The target was 50S ribosomal protein L29 from Enterococcus.

Target sequence: MSYTPKQEILIRELATEKIQDLQHLLHDKRGSLSDRQRETSNRDLKDYQELLYQNRLNLYTEKR

Starting antibody Fv, with VH and VL each numbered sequentially: VH: EVQLVQSGAEVKKPGESLKISCKGSGYDFTSVLLGWVRQMPGKGLEWMGYIHPKNSKTRYSEKFKVQVTISADKSISTAYLQWSSLKASDTAMYYCARDNLYIFSPGTLAVWGQGTLVTVSS VL: DIVMTQTPLSLSVTPGQPASISCRSSQSVLDSPGLNWLHWYLQKPGQSPQLLIYEGSNRFSGVPDRFSGSGSGTDFTLKISRVEAEDVGVYYCMQSLQVPATFGQGTKVEIK

Folding the sequences together gives this model.
């Protein structure tokens, strides 16, 4: 909530990269994951997607 | 599957109060914005405002800001649209709609309720 | 407020033929990272609106690939490559970048 503009940009970049990595892992490499790894990866994906949504909401819609 | 279920049609007289509801299910109700949209008979869509259920923050179109109140009760995953004194010009269909968390632009209105018809006449 | 202007307001199409709808915004709906907060909806007769295209060009889940969106900034186009009877209804563009979010006037598409 109280991040600087530069920190918000870094958060966006890191979250985007992580989402892409997780989507690739879950879609293209699914057979190489254990059940626990798959569950953890799905939870992490949701968490990063929520982070990115909140980041854009803070920056553009609610303007903190 | 139906994720947003709105309360039933209302027939009211000018000056009466009204509170209509929109119940969410099958998603994390607090994670995304929920908005309200008006459609007057034979007319287009009008954005009224939203609530962010996580923190109860609301934003309104200036046109509707003093006309209605948007609220939510997150313990029962329900949003509300409320008038203290209805006018005949409030006759319209009212939709609630929610964002999808996987769409990064907030306010997209990805999933819509079935609508609540409000008729205000003498 | 950002004004959204659609053209045409009404469109009569022979089945199987393409259709194109324009949406222009009075201000850019492109955010600084380069994302367009411009979305397209269809309201079929007697139904709630449904999301077709989000963020300028992305098809929402379950939307046929005959629907496509293009454009950026202030000028956007929705195309239907081959109109079918089920595509009848009113199409709206909407921006969500600035509060208040705003819809275009709608484009009624019907079969002739």
């Amino acid at each position: 909530m109280s991040y600087t503009p530069k920190q918000e940009i870094l958060i966006r970049e890191l979250a985007t990269e992580k989402i892409q990595d997780l989507q690739h892992l879950l879609h293209d490499k699914r057979g190489s994951l254990s059940d626990r790894q798959r569950e953890t990866s799905n939870r992490d994906l949701k968490d990063y997607q929520e982070l990115l949504y909140q980041n854009r909401l803070n920056l553009y819609t609610e303007k903190r | 599957e139906v994720q947003l279920v709105q309360s039933g049609a209302e027939v009211k007289k000018p000056g009466e109060s009204l509170k209509i509801s929109c119940k969410g299910s099958g998603y994390d109700f607090t994670s995304v914005l929920l908005g309200w949209v008006r459609q007057m008979p034979g007319k287009g869509l009008e954005w009224m405002g939203y609530i962010h259920p996580k923190n109860s923050k609301t934003r309104y179109s200036e046109k509707f800001k003093v006309q209605v109140t948007i609220s939510a009760d997150k313990s029962i995953s329900t949003a509300y649209l409320q008038w203290s004194s209805l006018k005949a010009s409030d006759t319209a269909m009212y939709y609630c709609a929610r964002d999808n968390l996987y769409i990064f632009s907030p306010g997209t209105l990805a999933v819509w309720g079935q609508g609540t018809l409000v008729t205000v006449s003498s | 407020d950002i004004v959204m202007t659609q053209t045409p307001l009404s469109l009569s199409v022979t089945p199987g033929q393409p259709a194109s709808i324009s949406c222009r915004s009075s201000q850019s709906v492109l955010d600084s990272p380069g994302l367009n907060w411009l979305h397209w909806y269809l309201q079929k007769p007697g139904q709630s609106p449904q999301l077709l295209i989000y963020e300028g060009s992305n098809r929402f889940s379950g939307v046929p690939d005959r629907f496509s969106g293009s454009g950026s900034g202030t000028d956007f186009t929705l195309k239907i490559s081959r109109v079918e009877a089920e595509d009848v209804g009113v199409y709206y563009c909407m921006q969500s970048l600035q509060v208040p979010a705003t819809f275009g006037q709608g484009t009624k598409v019907e079969i002739k």

All structures and effects on binding described here were computed, not measured.

The binder with VH Y50F was predicted to be a probably weaker hit than the running best, at this point the starting design. In CDR-H2, Y50 had rested against target T61. Phenylalanine kept the ring and removed only the hydroxyl, which hinted that this polar group was useful. The mutant could not be placed reliably on the target, however, so no specific contact could be blamed.

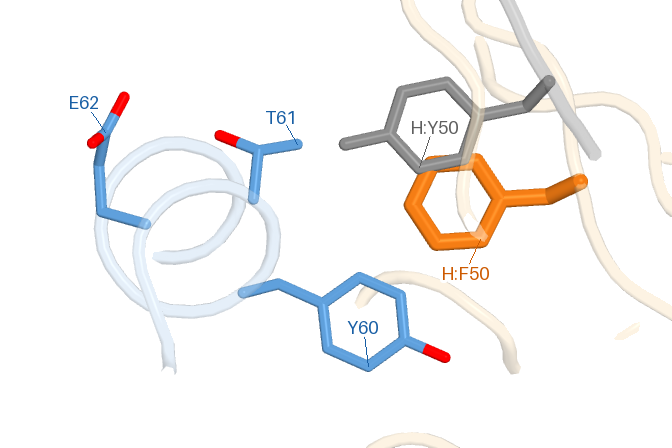
VH Y50F near target Y60, T61 and E62, with the old side chain in gray, the new one in orange and target residues in blue. These views use one predicted model apiece and draw its polar contacts as dashes; only those that persist from model to model count as bonds in the text.

The VH D99W substitution greatly reduced predicted affinity for the target. D99, in CDR-H3, had both hydrogen-bonded to target Y53 and packed against it. Tryptophan replaced a short hydrogen-bond acceptor with a large ring system, so lost bonding and crowding were both plausible causes, although no dependable structure emerged to separate them.

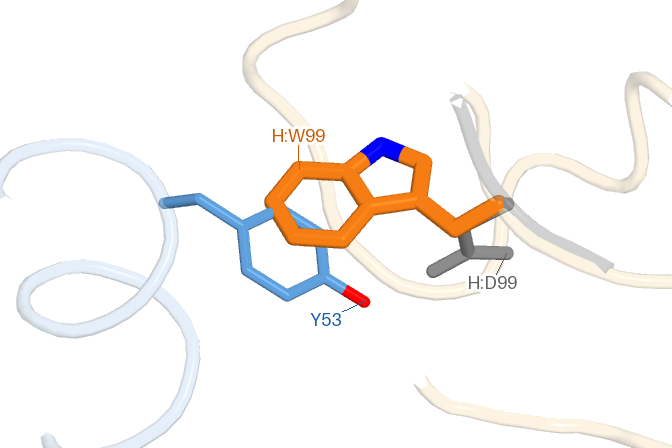
VH D99W laid onto the earlier design's pose, beside target Y53.

Carrying VH Y50V, the binder was predicted to bind worse than the running best. Its position on the target was uncertain, but a short, branched valine may have been unable to reach target T61 as tyrosine had. Like phenylalanine, it also lacked the hydroxyl. Tyrosine was kept.

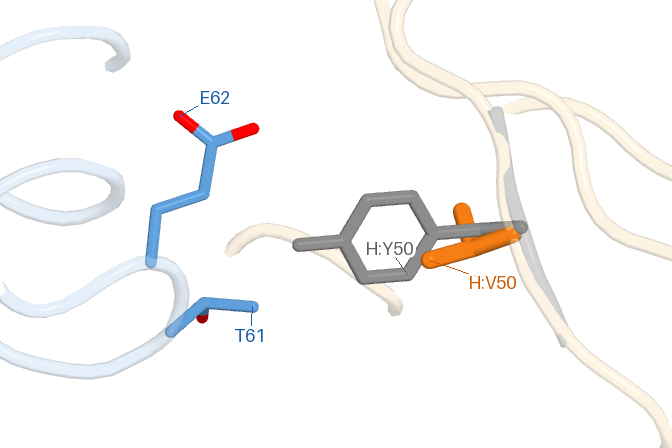
VH Y50V superimposed on the earlier design's pose, with target T61 and E62.

In the VL S96T mutant, the modelled interaction with the target was weakened. S96, in CDR-L3, had made no consistent contact with the target, and the mutant gave no trustworthy binding geometry, so contacts did not explain the result. The extra methyl group of threonine may have disturbed the loop.

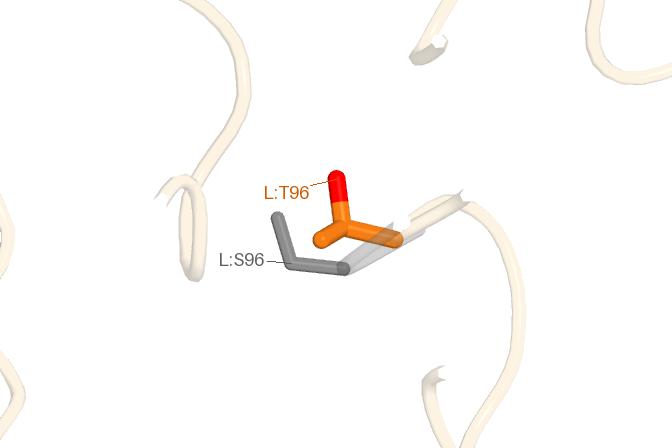
VL S96T, with no target residue close enough to be drawn.

The prediction for VH P106W was impaired binding to the target. P106, in CDR-H3, had nestled against Y53, R56 and L57 on a target helix. Proline offers a compact nonpolar ring and restrains the backbone, whereas tryptophan needs much more room and gives up that restraint. Either change could have spoiled the fit, but the modelled complex was too uncertain to show how.

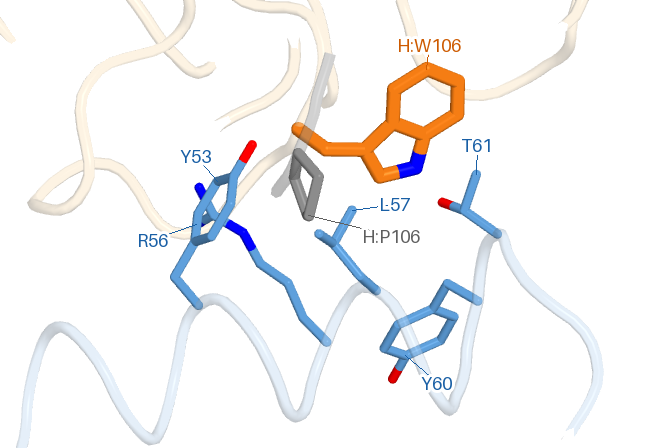
VH P106W among target Y53, R56, L57, Y60 and T61.

Introducing VH D99V into the binder sharply lowered its predicted affinity. Valine is close to aspartate in size, but its side chain cannot form the hydrogen bond to target Y53. Although the mutant had no well-defined placement, the result suggested that bulk alone had not explained VH D99W, and that the carboxylate itself mattered.

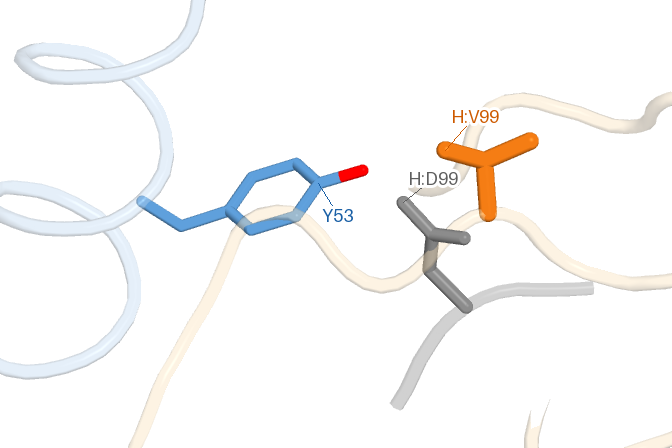
VH D99V overlaid on the earlier design's pose, next to target Y53.

The binder with VH P106Y was predicted to be a far weaker hit than the running best. An aromatic side chain again replaced the proline that had fitted against target Y53, R56 and L57, and again no reliable complex resulted. Tyrosine fared worse than the larger tryptophan, so the penalty did not simply follow size. The particular shape and stiffness of proline seemed the likelier requirement.

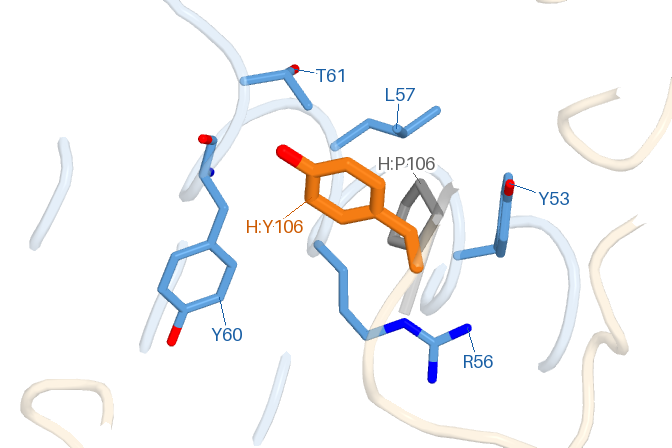
VH P106Y with target Y53, R56, L57, Y60 and T61.

The VH L101P substitution enhanced predicted affinity for the target. In CDR-H3, leucine had lain against target E50 and Y53, and proline kept only the Y53 contact. Elsewhere, VH H52 gained packing against target T61 and VH Y102 against target K46, while VL P33 eased away from target R12 and VL W37 from target R56. Because the substituted residue itself touched less of the target, the benefit may have come from a stiffer loop that seated the Fv differently. This mutant became the running best.

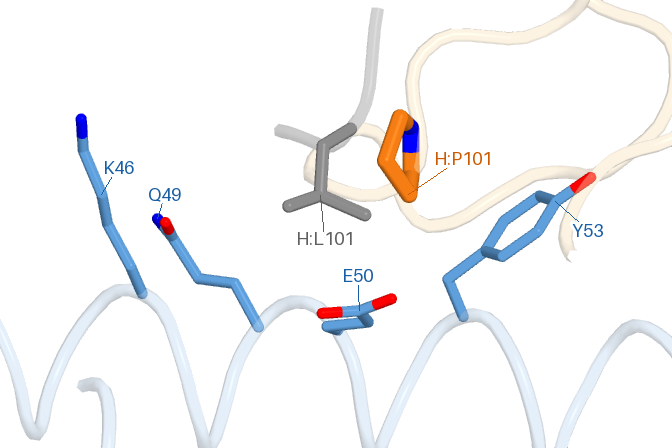
VH L101P beside target K46, Q49, E50 and Y53.

Carrying VH F104Q, the binder was predicted to bind better than the running best. The CDR-H3 phenylalanine had contacted target I19, Q49 and L52. Glutamine kept L52, gave up the others, and both packed against and hydrogen-bonded to target R56. VL W37 also regained its contact with that arginine. An amide can accept a hydrogen bond from arginine while its methylenes still provide packing, which probably suited this partly charged surface better than a phenyl ring. The substitution was carried forward with VH L101P.

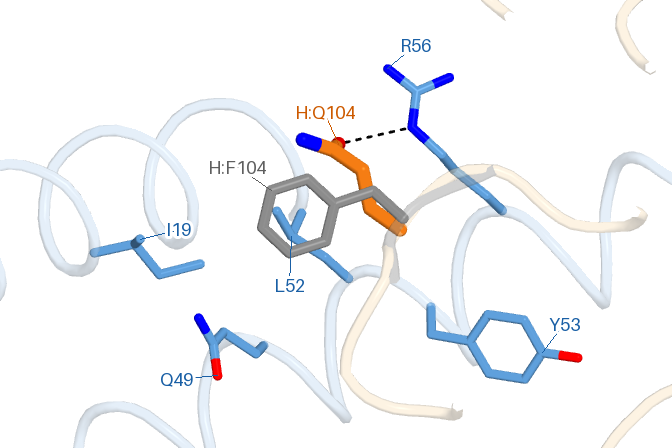
VH F104Q with target I19, Q49, L52, Y53 and R56.

In the VL P33E mutant, the modelled interaction with the target was strengthened. The CDR-L1 proline had only grazed target R12 and R56, whereas glutamate formed salt bridges with both. A longer, negatively charged side chain complemented this basic patch, and that was the likely source of the gain. VL P33E joined the two VH substitutions in the running best.

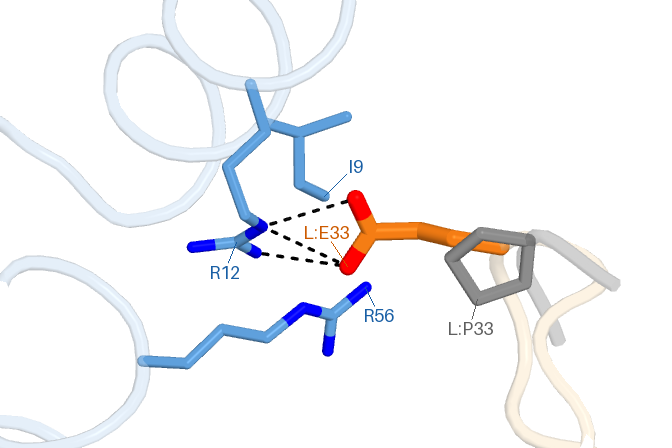
VL P33E near target I9, R12 and R56.

The prediction for VH P106L was impaired binding relative to the new running best. Leucine touched the same target residues as proline, by now Y53, R56, L57 and Y60. The losses lay around it: VH L33 no longer packed against target Y60, nor VH Y50 against target T61, nor VH P101 against target Y53. Together with the aromatic mutants, this suggested that proline allowed the surrounding loops to sit close to the helix.

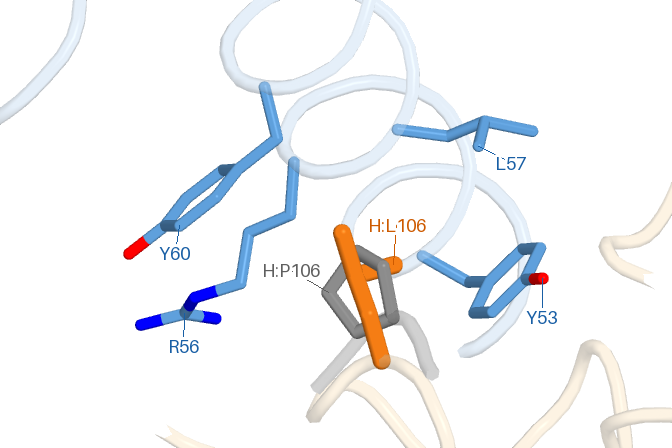
VH P106L against target Y53, R56, L57 and Y60.

Introducing VH S31V into the binder left its predicted affinity about the same. This CDR-H1 position hydrogen-bonded to target Q54 through its backbone, and valine preserved the bond. A main-chain contact would be expected to depend little on the side chain. Serine was retained.

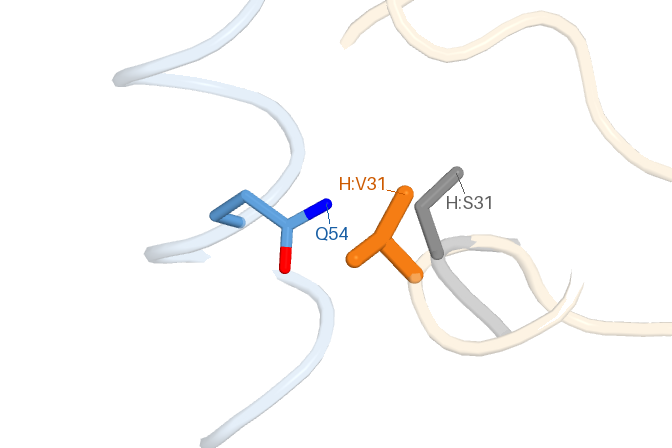
VH S31V next to target Q54.

The binder with VH L33W was predicted to be a far weaker hit than the running best. In CDR-H1, tryptophan kept leucine's backbone hydrogen bond to target Y53 and its packing with target L57 and Y60, and also reached target T61. VL L97 gained a backbone hydrogen bond to target Y60. However, VH Y50 lost its contacts with target Y60 and T61, and VH P106 lost target Y60. The large ring appeared to win its own contacts by displacing better-fitting neighbours.

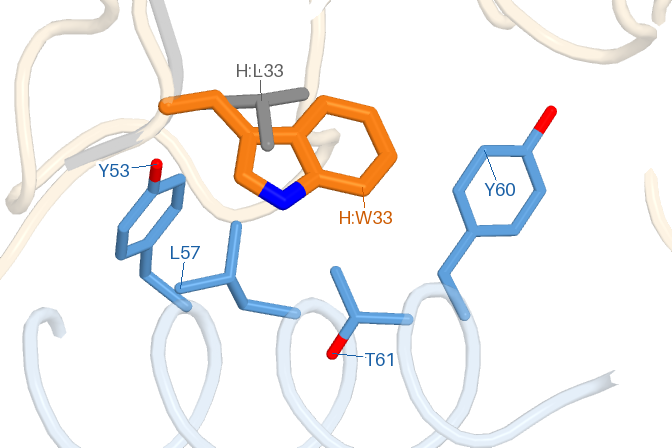
VH L33W among target Y53, L57, Y60 and T61.

The VL D31I substitution was roughly neutral with respect to predicted affinity. The CDR-L1 aspartate had formed a salt bridge with target R56, which isoleucine only brushed. VL L35 now packed against that arginine, and VH K57 exchanged its packing with target T61 for a hydrogen bond to that residue's backbone. These adjustments, with VL E33 still available to pair with the arginine, may have offset the lost charge. The substitution was not carried forward.

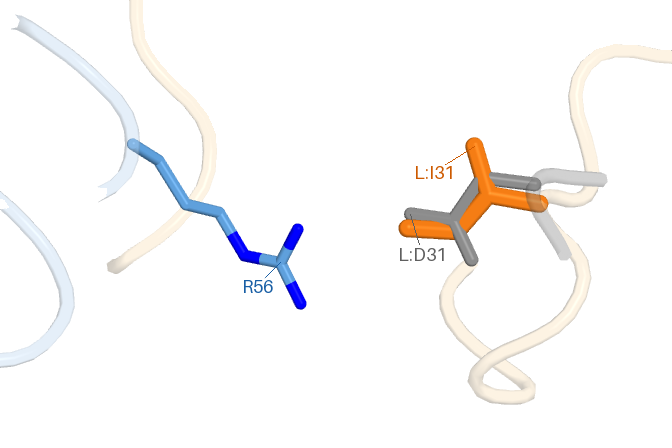
VL D31I beside target R56.

Carrying VH V32W, the binder was predicted to bind much worse than the running best. The CDR-H1 valine had sat against target Y53. Tryptophan kept that contact and extended to target E50, but VH Y102 lost its own contact with E50, and the backbone hydrogen bond from VL S96 to target Y60 disappeared. Losses in both chains suggested that the added bulk had shifted the Fv on the helix.

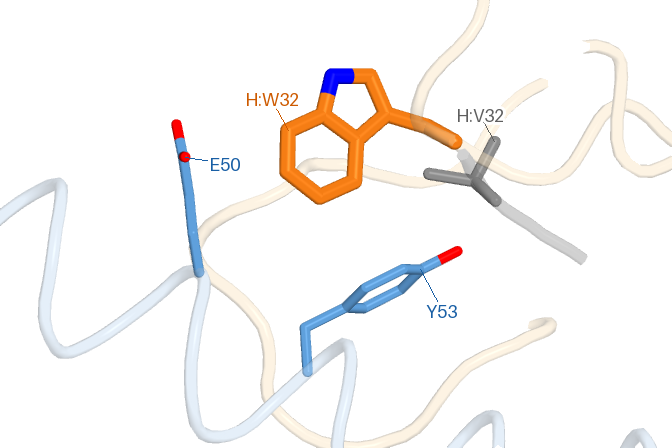
VH V32W with target E50 and Y53.

In the VH S31D mutant, the modelled interaction with the target was essentially preserved. The backbone hydrogen bond to target Q54 survived, as it had with valine. Aspartate brought a negative charge close to target E50 at no clear cost, perhaps because solvent screened the repulsion. The running best was unchanged.

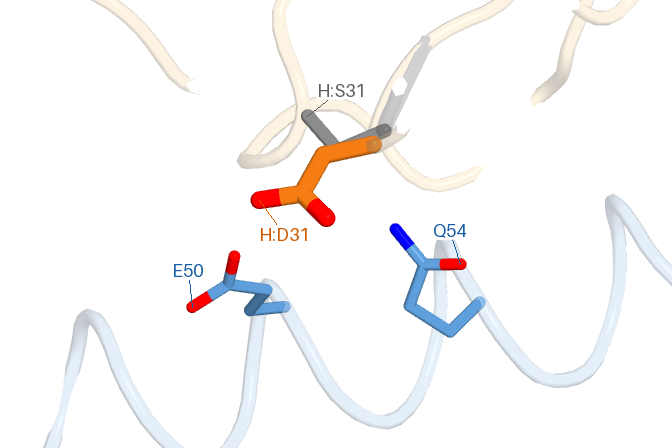
VH S31D near target E50 and Q54.

The prediction for VH D99M was severely impaired binding to the target. Methionine is flexible and packs readily, but it is a poor stand-in for the carboxylate that had hydrogen-bonded to target Y53. As with tryptophan and valine, the complex could not be modelled with confidence. Large losses with such differently shaped side chains pointed to a need for the polar chemistry of aspartate.

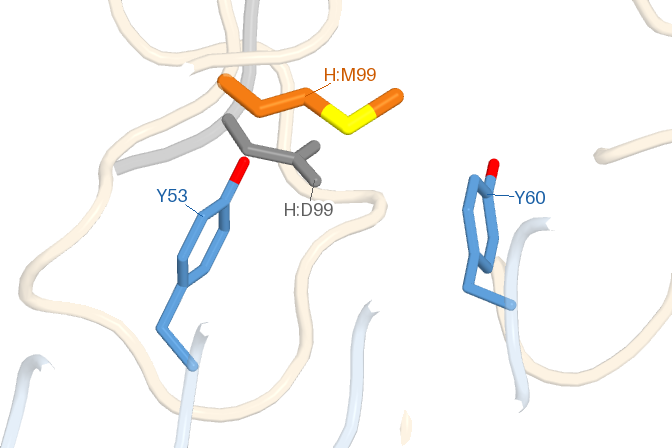
VH D99M with target Y53 and Y60.

The best design overall was VH L101P + VH F104Q + VL P33E. It was predicted to bind far better than the starting design, and its interface was modelled with confidence.

Final sequence: VH: EVQLVQSGAEVKKPGESLKISCKGSGYDFTSVLLGWVRQMPGKGLEWMGYIHPKNSKTRYSEKFKVQVTISADKSISTAYLQWSSLKASDTAMYYCARDNPYIQSPGTLAVWGQGTLVTVSS VL: DIVMTQTPLSLSVTPGQPASISCRSSQSVLDSEGLNWLHWYLQKPGQSPQLLIYEGSNRFSGVPDRFSGSGSGTDFTLKISRVEAEDVGVYYCMQSLQVPATFGQGTKVEIK

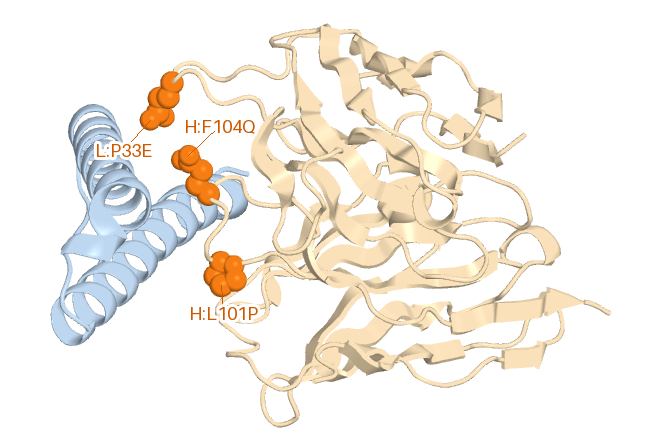
The whole final complex, with the target in pale blue, the binder in pale orange and the side chains that differ from the start as orange spheres.

Taken together, the predictions favored a close fit along the target helix bearing Y53, R56, L57, Y60 and T61. Target Y53 was best served by a hydrogen-bonding aspartate at VH 99, compact nonpolar residues at VH V32, P101 and P106, and the backbone of VH L33. Farther along, leucine at VH 33 covered target L57 and Y60, and tyrosine was the preferred residue at VH 50, against target Y60 and T61. Serine was favored over threonine at VL 96, whose backbone bonded to target Y60 in the final model. The basic patch of target R12 and R56 called for polar or acidic partners, namely glutamine at VH 104 and glutamate at VL 33. With those in place, VL 31 tolerated the loss of its charge, while VH 31, which bonded through its backbone, accepted both side chains tried.

The predictions argued against hydrophobic residues at VH 99, larger replacements for VH P106, and tryptophan at VH 32 or VH 33, where reaching more of the target came with the loss of neighbouring contacts.